# Designing a minibinder for V-type ATP synthase subunit F

The target is subunit F of the V-type ATP synthase from *Candidatus* Methanosuratincola.

Target sequence: MKIFFVGSPQLADGYKIAGVDPIAVATEDDFLQALQSLASNEEAGIVLMDSDYASAVKGKVEKLKIRSKLPVFIEVPGRKTGAAVDLKAMISRIMGVNV

Starting design: NDDDDSDLKEVILIALIILVIILPIKKYAKNKKDDKKAKKLLKFAKDLDKKRHKKFDKIFEKSGDKSALKLYKTLRKAIQQ

Structure prediction before any mutation:
Amino acid sequence: MKIFFVGSPQLADGYKIAGVDPIAVATEDDFLQALQSLASNEEAGIVLMDSDYASAVKGKVEKLKIRSKLPVFIEVPGRKTGAAVDLKAMISRIMGVNV
Amino acid sequence: NDDDDSDLKEVILIALIILVIILPIKKYAKNKKDDKKAKKLLKFAKDLDKKRHKKFDKIFEKSGDKSALKLYKTLRKAIQQ
Repeated sequence: MKIFFVGSPQLADGYKIAGVDPIAVATEDDFLQALQSLASNEEAGIVLMDSDYASAVKGKVEKLKIRSKLPVFIEVPGRKTGAAVDLKAMISRIMGVNV
Repeated sequence: NDDDDSDLKEVILIALIILVIILPIKKYAKNKKDDKKAKKLLKFAKDLDKKRHKKFDKIFEKSGDKSALKLYKTLRKAIQQ
């Protein structure tokens, strides 16, 4: 079972260093195709989605997130959204504390 | 490799995102305790944390970013519960 990241090449390189399997995409169409392929991949446990791409195709991404089976699709901050600000919000929401 | 500090900060943020994600995965798997796939996901989350523990310790200690190190230690404690 693996954790994948689908998004910009720059972030994909960073996720690779952190031990995540990167899938670098350049277009919204490639982003969706990668997510659909991972949805049927039995080795995929977690799929991290670049929020910059996910926001552009939000309707189809929401259908993937509603699924009750693996993999779990999670949006992560993209290059445009300012990762540090989104990270504090994620930590506060998950841990129930202000950081 | 123009700037090691810039690359290190990006890896730190990504490491924090990974750790933050492990917590809801563990909660999801506990809520689905009778599901065979949920048991596999829980084991995967525990193995993921264990395999990355030493690598992330080194990254955060070398960073010199006290705020990032504090967040990392807080997340590490929460994951171990």

The starting design is an 81-residue, three-helix minibinder that the model cannot place confidently on the target. All structures and binding effects here are computed rather than measured.

Each mutant is made from, and compared with, the best design so far. Its substitutions carry forward only if it ranks better. Residues belong to the binder unless marked as the target's.

## Val11Ile + Phe44Trp

Problem: What does enlarging hydrophobic residues in helices 1 and 2 do?

Solution: The ranking hardly moves. Neither design has a reliable placement, so contacts offer no explanation.

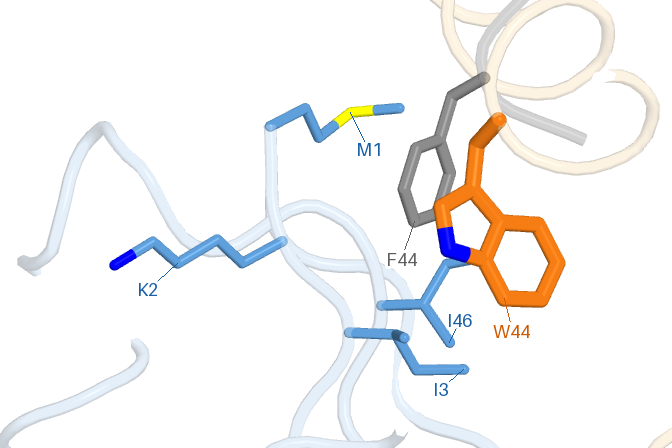
Phe44Trp with target Met1, Lys2, Ile3 and Ile46, showing the old side chain in gray, the new in orange and target residues in blue. The close-ups each come from a single predicted structure, whose polar contacts are dashed; the text counts only contacts that most of the models share.

## Phe56Val + Thr74Leu

Problem: How does shrinking a helix 2 residue while making helix 3 more hydrophobic fare?

Solution: It ranks worse. The binder's position remains uncertain, leaving the cause unknown.

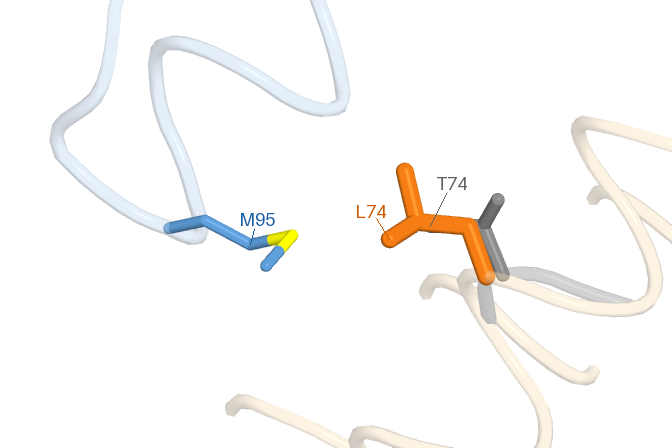
Thr74Leu with target Met95.

## Pro24Glu + Lys40Ala

Problem: What follows from replacing a proline in helix 1 and a lysine in helix 2?

Solution: A predicted gain, and both carry forward. The binder now docks confidently, with Glu24 against target Ile94 and Ala40 grazing target Met1. Removing proline may steady helix 1, though either substitution could be responsible.

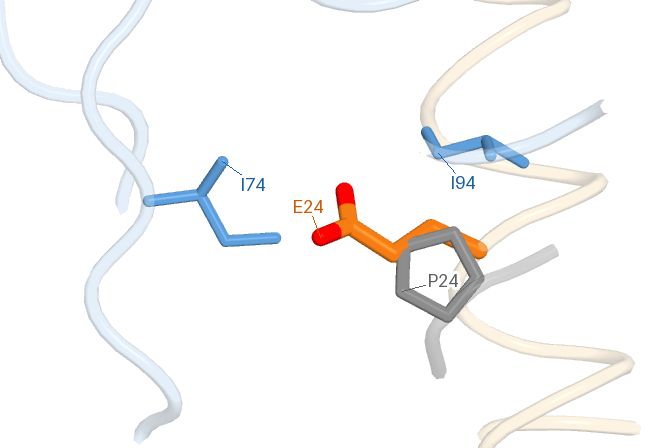
Pro24Glu with target Ile74 and Ile94.

## Ile14Gln + Phe44Gln

Problem: How does glutamine do at these positions in helices 1 and 2?

Solution: It is predicted to diminish binding. Gln14 hydrogen-bonds to the backbone of target Leu11 but loses target Tyr15. Gln44 trades target Lys2, Ile3 and Ile46 for Met1 alone. Polar amides probably cover these hydrophobic surfaces poorly.

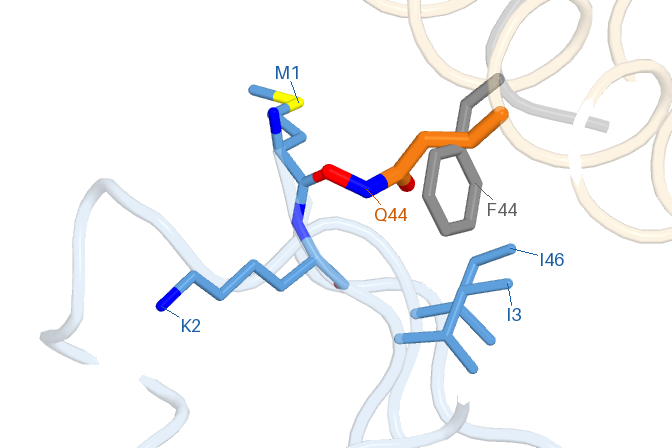
Phe44Gln with target Met1, Lys2, Ile3 and Ile46.

## Glu10Arg + Ile14Leu

Problem: What happens when helix 1 has a charge reversed and an isoleucine swapped for its isomer?

Solution: The mutant is less likely to bind, by the model. Glu10 lay against target Leu11, and Ile14 against target Gly14 and Tyr15. Now the whole placement is uncertain, and neither substitution can be singled out.

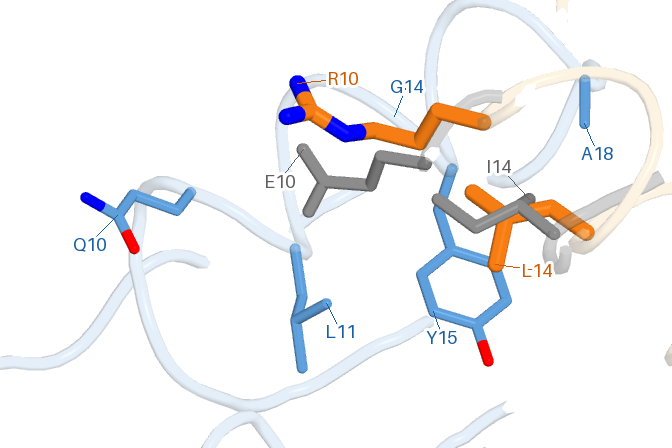
Ile14Leu and Glu10Arg with target Gln10, Leu11, Gly14 and Tyr15.

## Lys37Ile + Arg52Leu

Problem: What if two positive charges in helix 2 become hydrophobic?

Solution: Predicted binding is about unchanged. Ile37 keeps target Leu70 and adds Lys69, while Leu52 loses arginine's hydrogen bond to the backbone of target Ala18. The effects may cancel.

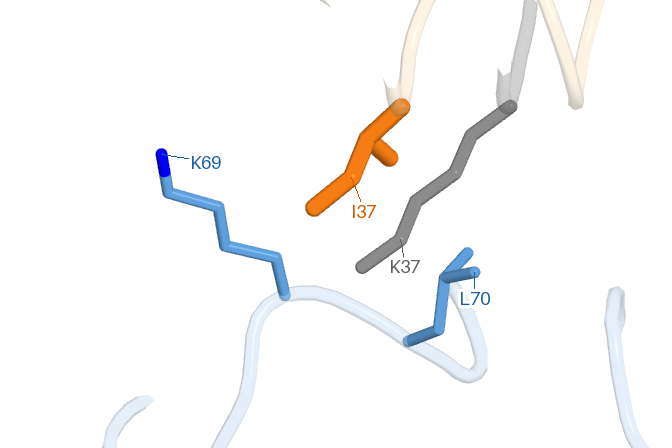
Lys37Ile with target Lys69 and Leu70.

## Leu13Lys + Thr74Met

Problem: How do long, flexible side chains fare in helices 1 and 3?

Solution: They rank better and are both kept. Lys13 rests on target Leu87 and Met74 on target Met95, where the old residues only brushed them. Extra reach plausibly helps. Val20 also gains target Ile94, and Lys37 hydrogen-bonds to the backbone of target Arg67.

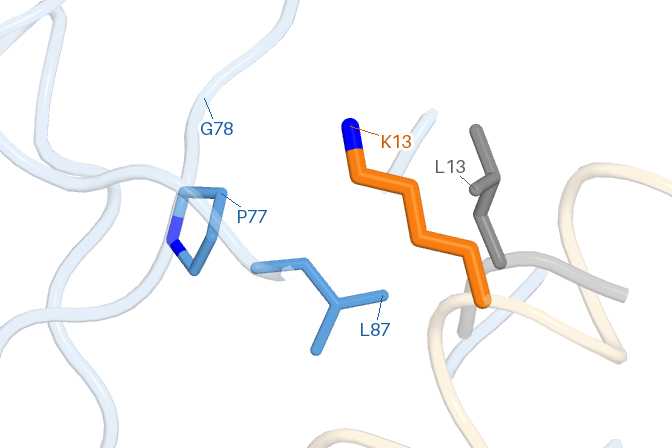
Leu13Lys with target Pro77, Gly78 and Leu87.

## Ile14Met + Leu16Val

Problem: What comes of lengthening one helix 1 residue and shortening another?

Solution: A predicted loss. Met14 adds target Leu11, but Val16 loses target Leu87 and only skims Ile91, suggesting it is too short. Val20 and Lys27 also give up contacts with target Ile94.

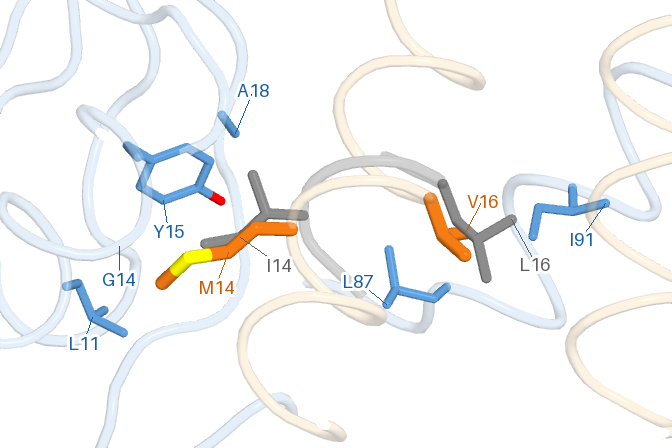
Ile14Met and Leu16Val with target Leu11, Tyr15, Leu87 and Ile91.

## Asp7Phe + Arg52Asn

Problem: What does removing a charge from each of helices 1 and 2 do?

Solution: It is predicted to boost binding, so both substitutions stay. Phe7 meets target Ile17, whereas aspartate had no lasting partner. Asn52 hydrogen-bonds to the backbone of target Ala18, which Arg52 was only leaning on. Either could explain the gain.

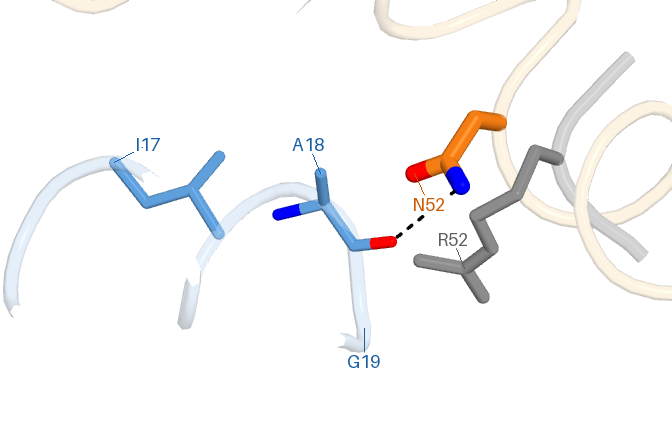
Arg52Asn with target Ile17, Ala18 and Gly19.

## Phe44Leu

Problem: How does leucine compare with an aromatic ring in helix 2?

Solution: It ranks far better and carries forward. Leu44 retains target Met1, Lys2 and Ile3 and adds Gly45 and Ile46, while Ala40 settles onto target Met1. A compact, branched side chain seems to fit this patch better than a flat ring.

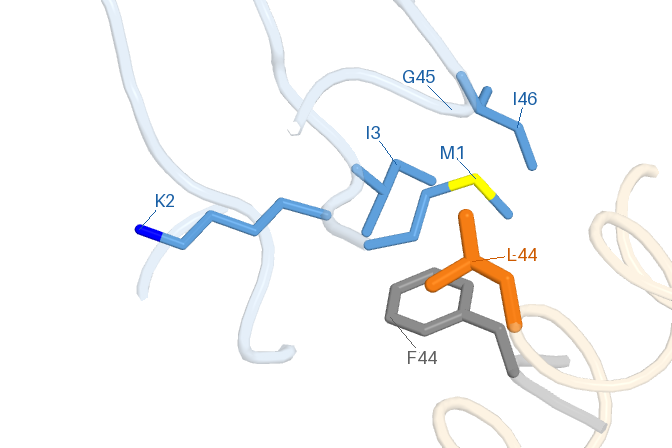
Phe44Leu with target Met1, Lys2, Ile3, Gly45 and Ile46.

## Leu44Phe + Met74Thr

Problem: What if these positions in helices 2 and 3 revert?

Solution: The predicted loss is large. Phe44 loses target Gly45, Thr74 scarcely reaches target Met95, and Ala40 and Leu48 lose contacts too. The previous mutant implicates position 44, while threonine's share is unknown.

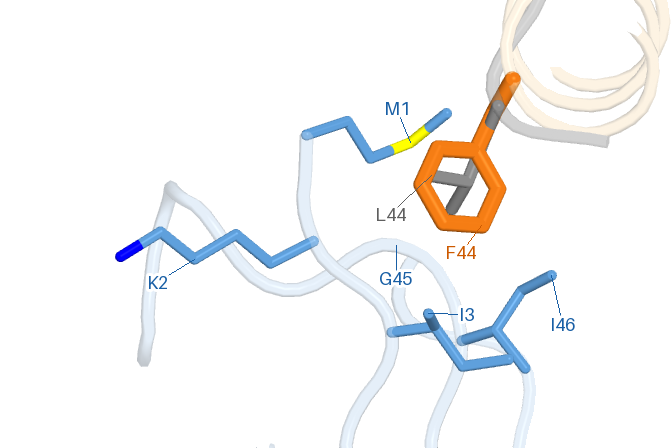
Leu44Phe with target Met1, Ile3, Gly45 and Ile46.

## Lys37Arg + Leu48His

Problem: How do arginine and histidine fare in helix 2?

Solution: They rank worse. Arg37 moves its backbone hydrogen bond from target Ser68 to Arg67. His48 keeps target Ile3 and bonds to the backbone of target Ala18 and Gly19, but Asn52 loses its hold on that alanine. Histidine may simply displace a useful neighbor.

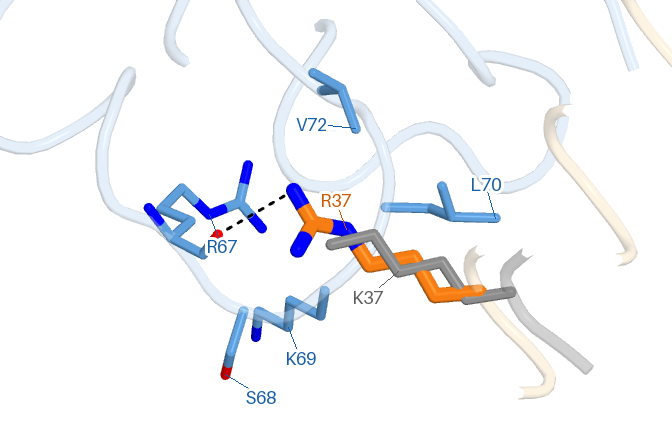
Lys37Arg with target Arg67, Ser68, Lys69 and Leu70.

## Val20Trp

Problem: What does a much bulkier side chain do in helix 1?

Solution: It is predicted to diminish binding. Valine nestles against target Met90, Ile91 and Ile94, and tryptophan exchanges Ile91 for target Ile74. The ring is probably too large to sit in the same place.

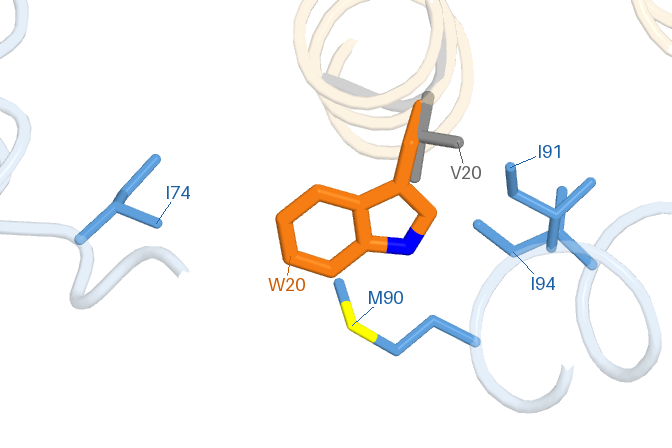
Val20Trp with target Ile74, Met90, Ile91 and Ile94.

## Val20Ile + Lys37Arg

Problem: What about modest enlargements in helices 1 and 2?

Solution: The mutant ranks worse. Ile20 keeps valine's partners, and Arg37 bonds to the backbone of target Lys69 instead of Ser68. Leu44 loses target Gly45 and Leu71 loses target Val99, hinting that either substitution disturbs the wider fit.

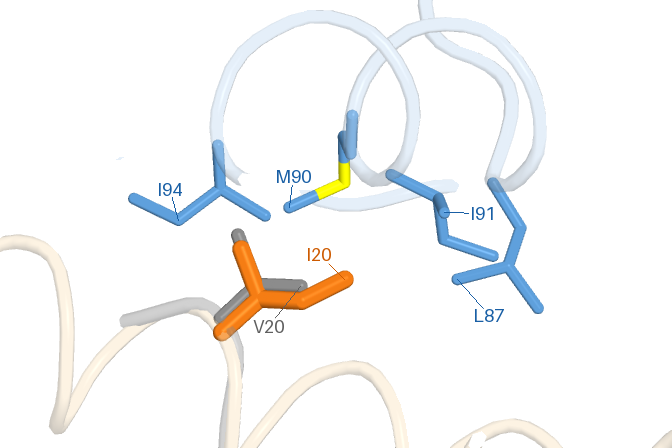
Val20Ile with target Met90, Ile91 and Ile94.

## Phe7Lys + Ala78Tyr

Problem: What happens when helix 1 loses a ring and helix 3 gains one?

Solution: Binding is less likely, by the model. Lys7 abandons target Asp13, Gly14 and Ile17, while Tyr78 meets only target Met95, as alanine did. Lys13 also loses target Leu87. Lost packing or crowding could be the cause.

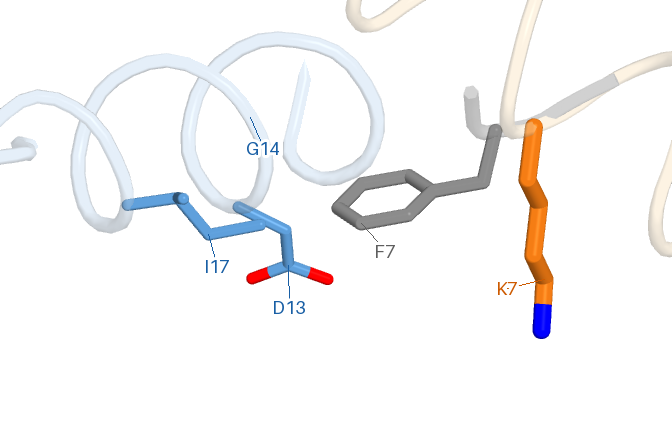
Phe7Lys with target Asp13, Gly14 and Ile17.

## Ile21Gly + Ala78Pro

Problem: How do glycine in helix 1 and proline in helix 3 fare?

Solution: They rank far worse. The binder shifts: Gly21 loses target Leu48 and only brushes target Tyr15 and Val76, though Pro78 still meets target Met95. Both residues tend to destabilize helices, which may compound the lost packing.

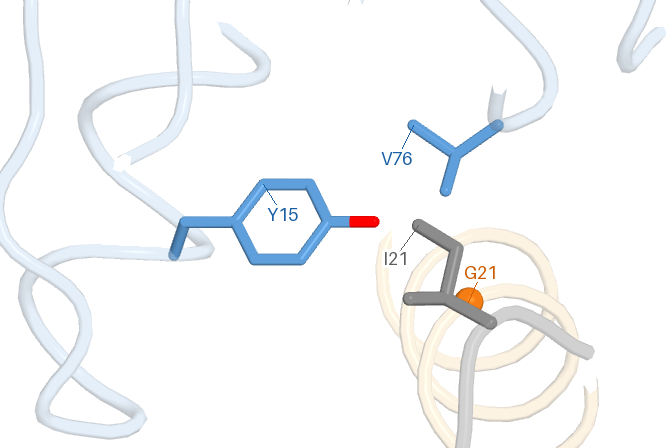
Ile21Gly with target Tyr15 and Val76, the old binder laid onto the new pose.

## Ile17Trp + Leu44His

Problem: What if rings replace branched side chains in helices 1 and 2?

Solution: A large predicted loss follows. Trp17 keeps target Pro77 but leaves Val76 for Val85, Leu87 and Met90, while Lys13 loses target Leu87. His44 loses target Gly45 and Ile46. Bulk at 17 and polarity at 44 are both plausible causes.

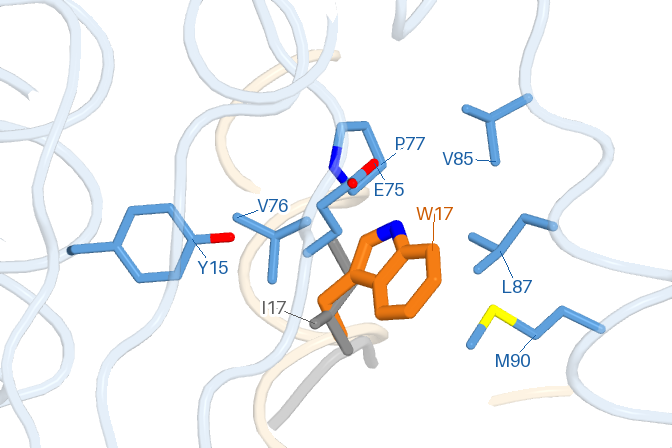
Ile17Trp with target Val76, Pro77, Val85, Leu87 and Met90.

## Phe7Asp + Glu10Ile

Problem: What does moving a negative charge toward the start of helix 1 do?

Solution: The ranking stays about level. Asp7 loses phenylalanine's contacts, and Ile10 only grazes target Gln10 and Leu11. Glu24 also loses its salt bridge to target Arg93. Neither that bridge nor Phe7 appears essential, unless isoleucine compensates.

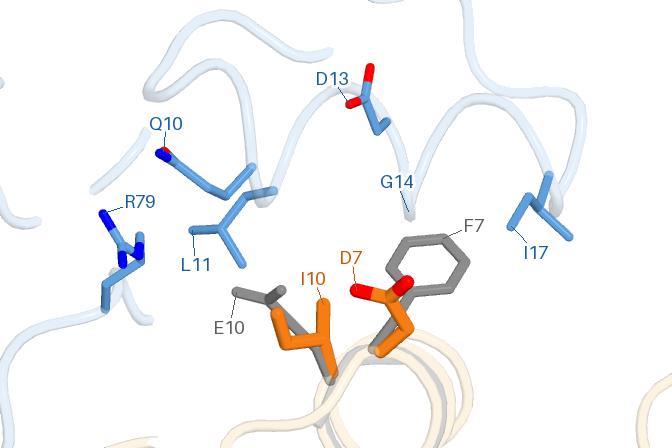
Phe7Asp and Glu10Ile with target Gln10, Leu11, Asp13 and Ile17.

## Glu10Lys + Ala40Ser

Problem: What follows from a charge reversal in helix 1 and an added hydroxyl in helix 2?

Solution: There is little predicted change. Lys10 packs closer to target Leu11 and hydrogen-bonds to the backbone of target Gln10, while Ser40 keeps alanine's contact with target Met1. Both positions seem to allow some variation.

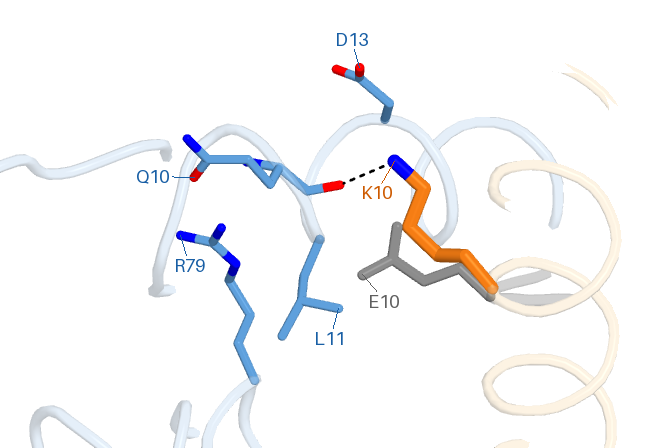
Glu10Lys with target Gln10, Leu11 and Asp13.

## What this target wants from a binder

The best design overall combines Asp7Phe, Leu13Lys, Pro24Glu, Lys40Ala, Phe44Leu, Arg52Asn and Thr74Met. It ranks far better than the start and has a confidently predicted interface.

Final design: NDDDDSFLKEVIKIALIILVIILEIKKYAKNKKDDKKAKALLKLAKDLDKKNHKKFDKIFEKSGDKSALKLYKMLRKAIQQ

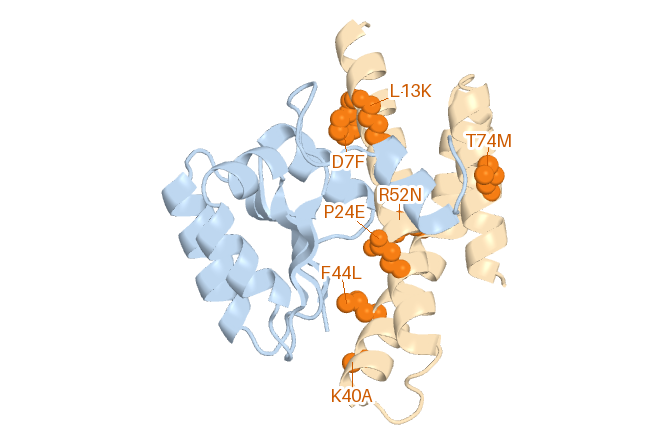
The final complex, with the target pale blue, the binder pale orange and side chains that differ from the start as orange spheres.

The predictions favor closely fitting aliphatic side chains. The clearest cases, each tested alone, are Leu44 against target Met1, Ile3, Gly45 and Ile46, and Val20 against target Met90, Ile91 and Ile94.

Evidence elsewhere comes from paired substitutions. In helix 1, it favors hydrophobic Ile14, Leu16, Ile17 and Ile21, spanning target Tyr15, Leu87, Val76 and Leu48, along with long Lys13 and Glu24 in place of proline. In helix 2, it favors a small residue at 40, hydrophobic Leu48, and Lys37 and Asn52 bonding to the target's backbone. In helix 3, it favors long Met74 and small Ala78 against target Met95. Positions 7 and 10 look more forgiving.

The predictions disfavor aromatic or polar residues at 44, extra bulk at 20 and, less certainly, tryptophan at 17, arginine at 37, and glycine or proline within the binding helices. Extra hydrogen bonds alone do not ensure a predicted gain.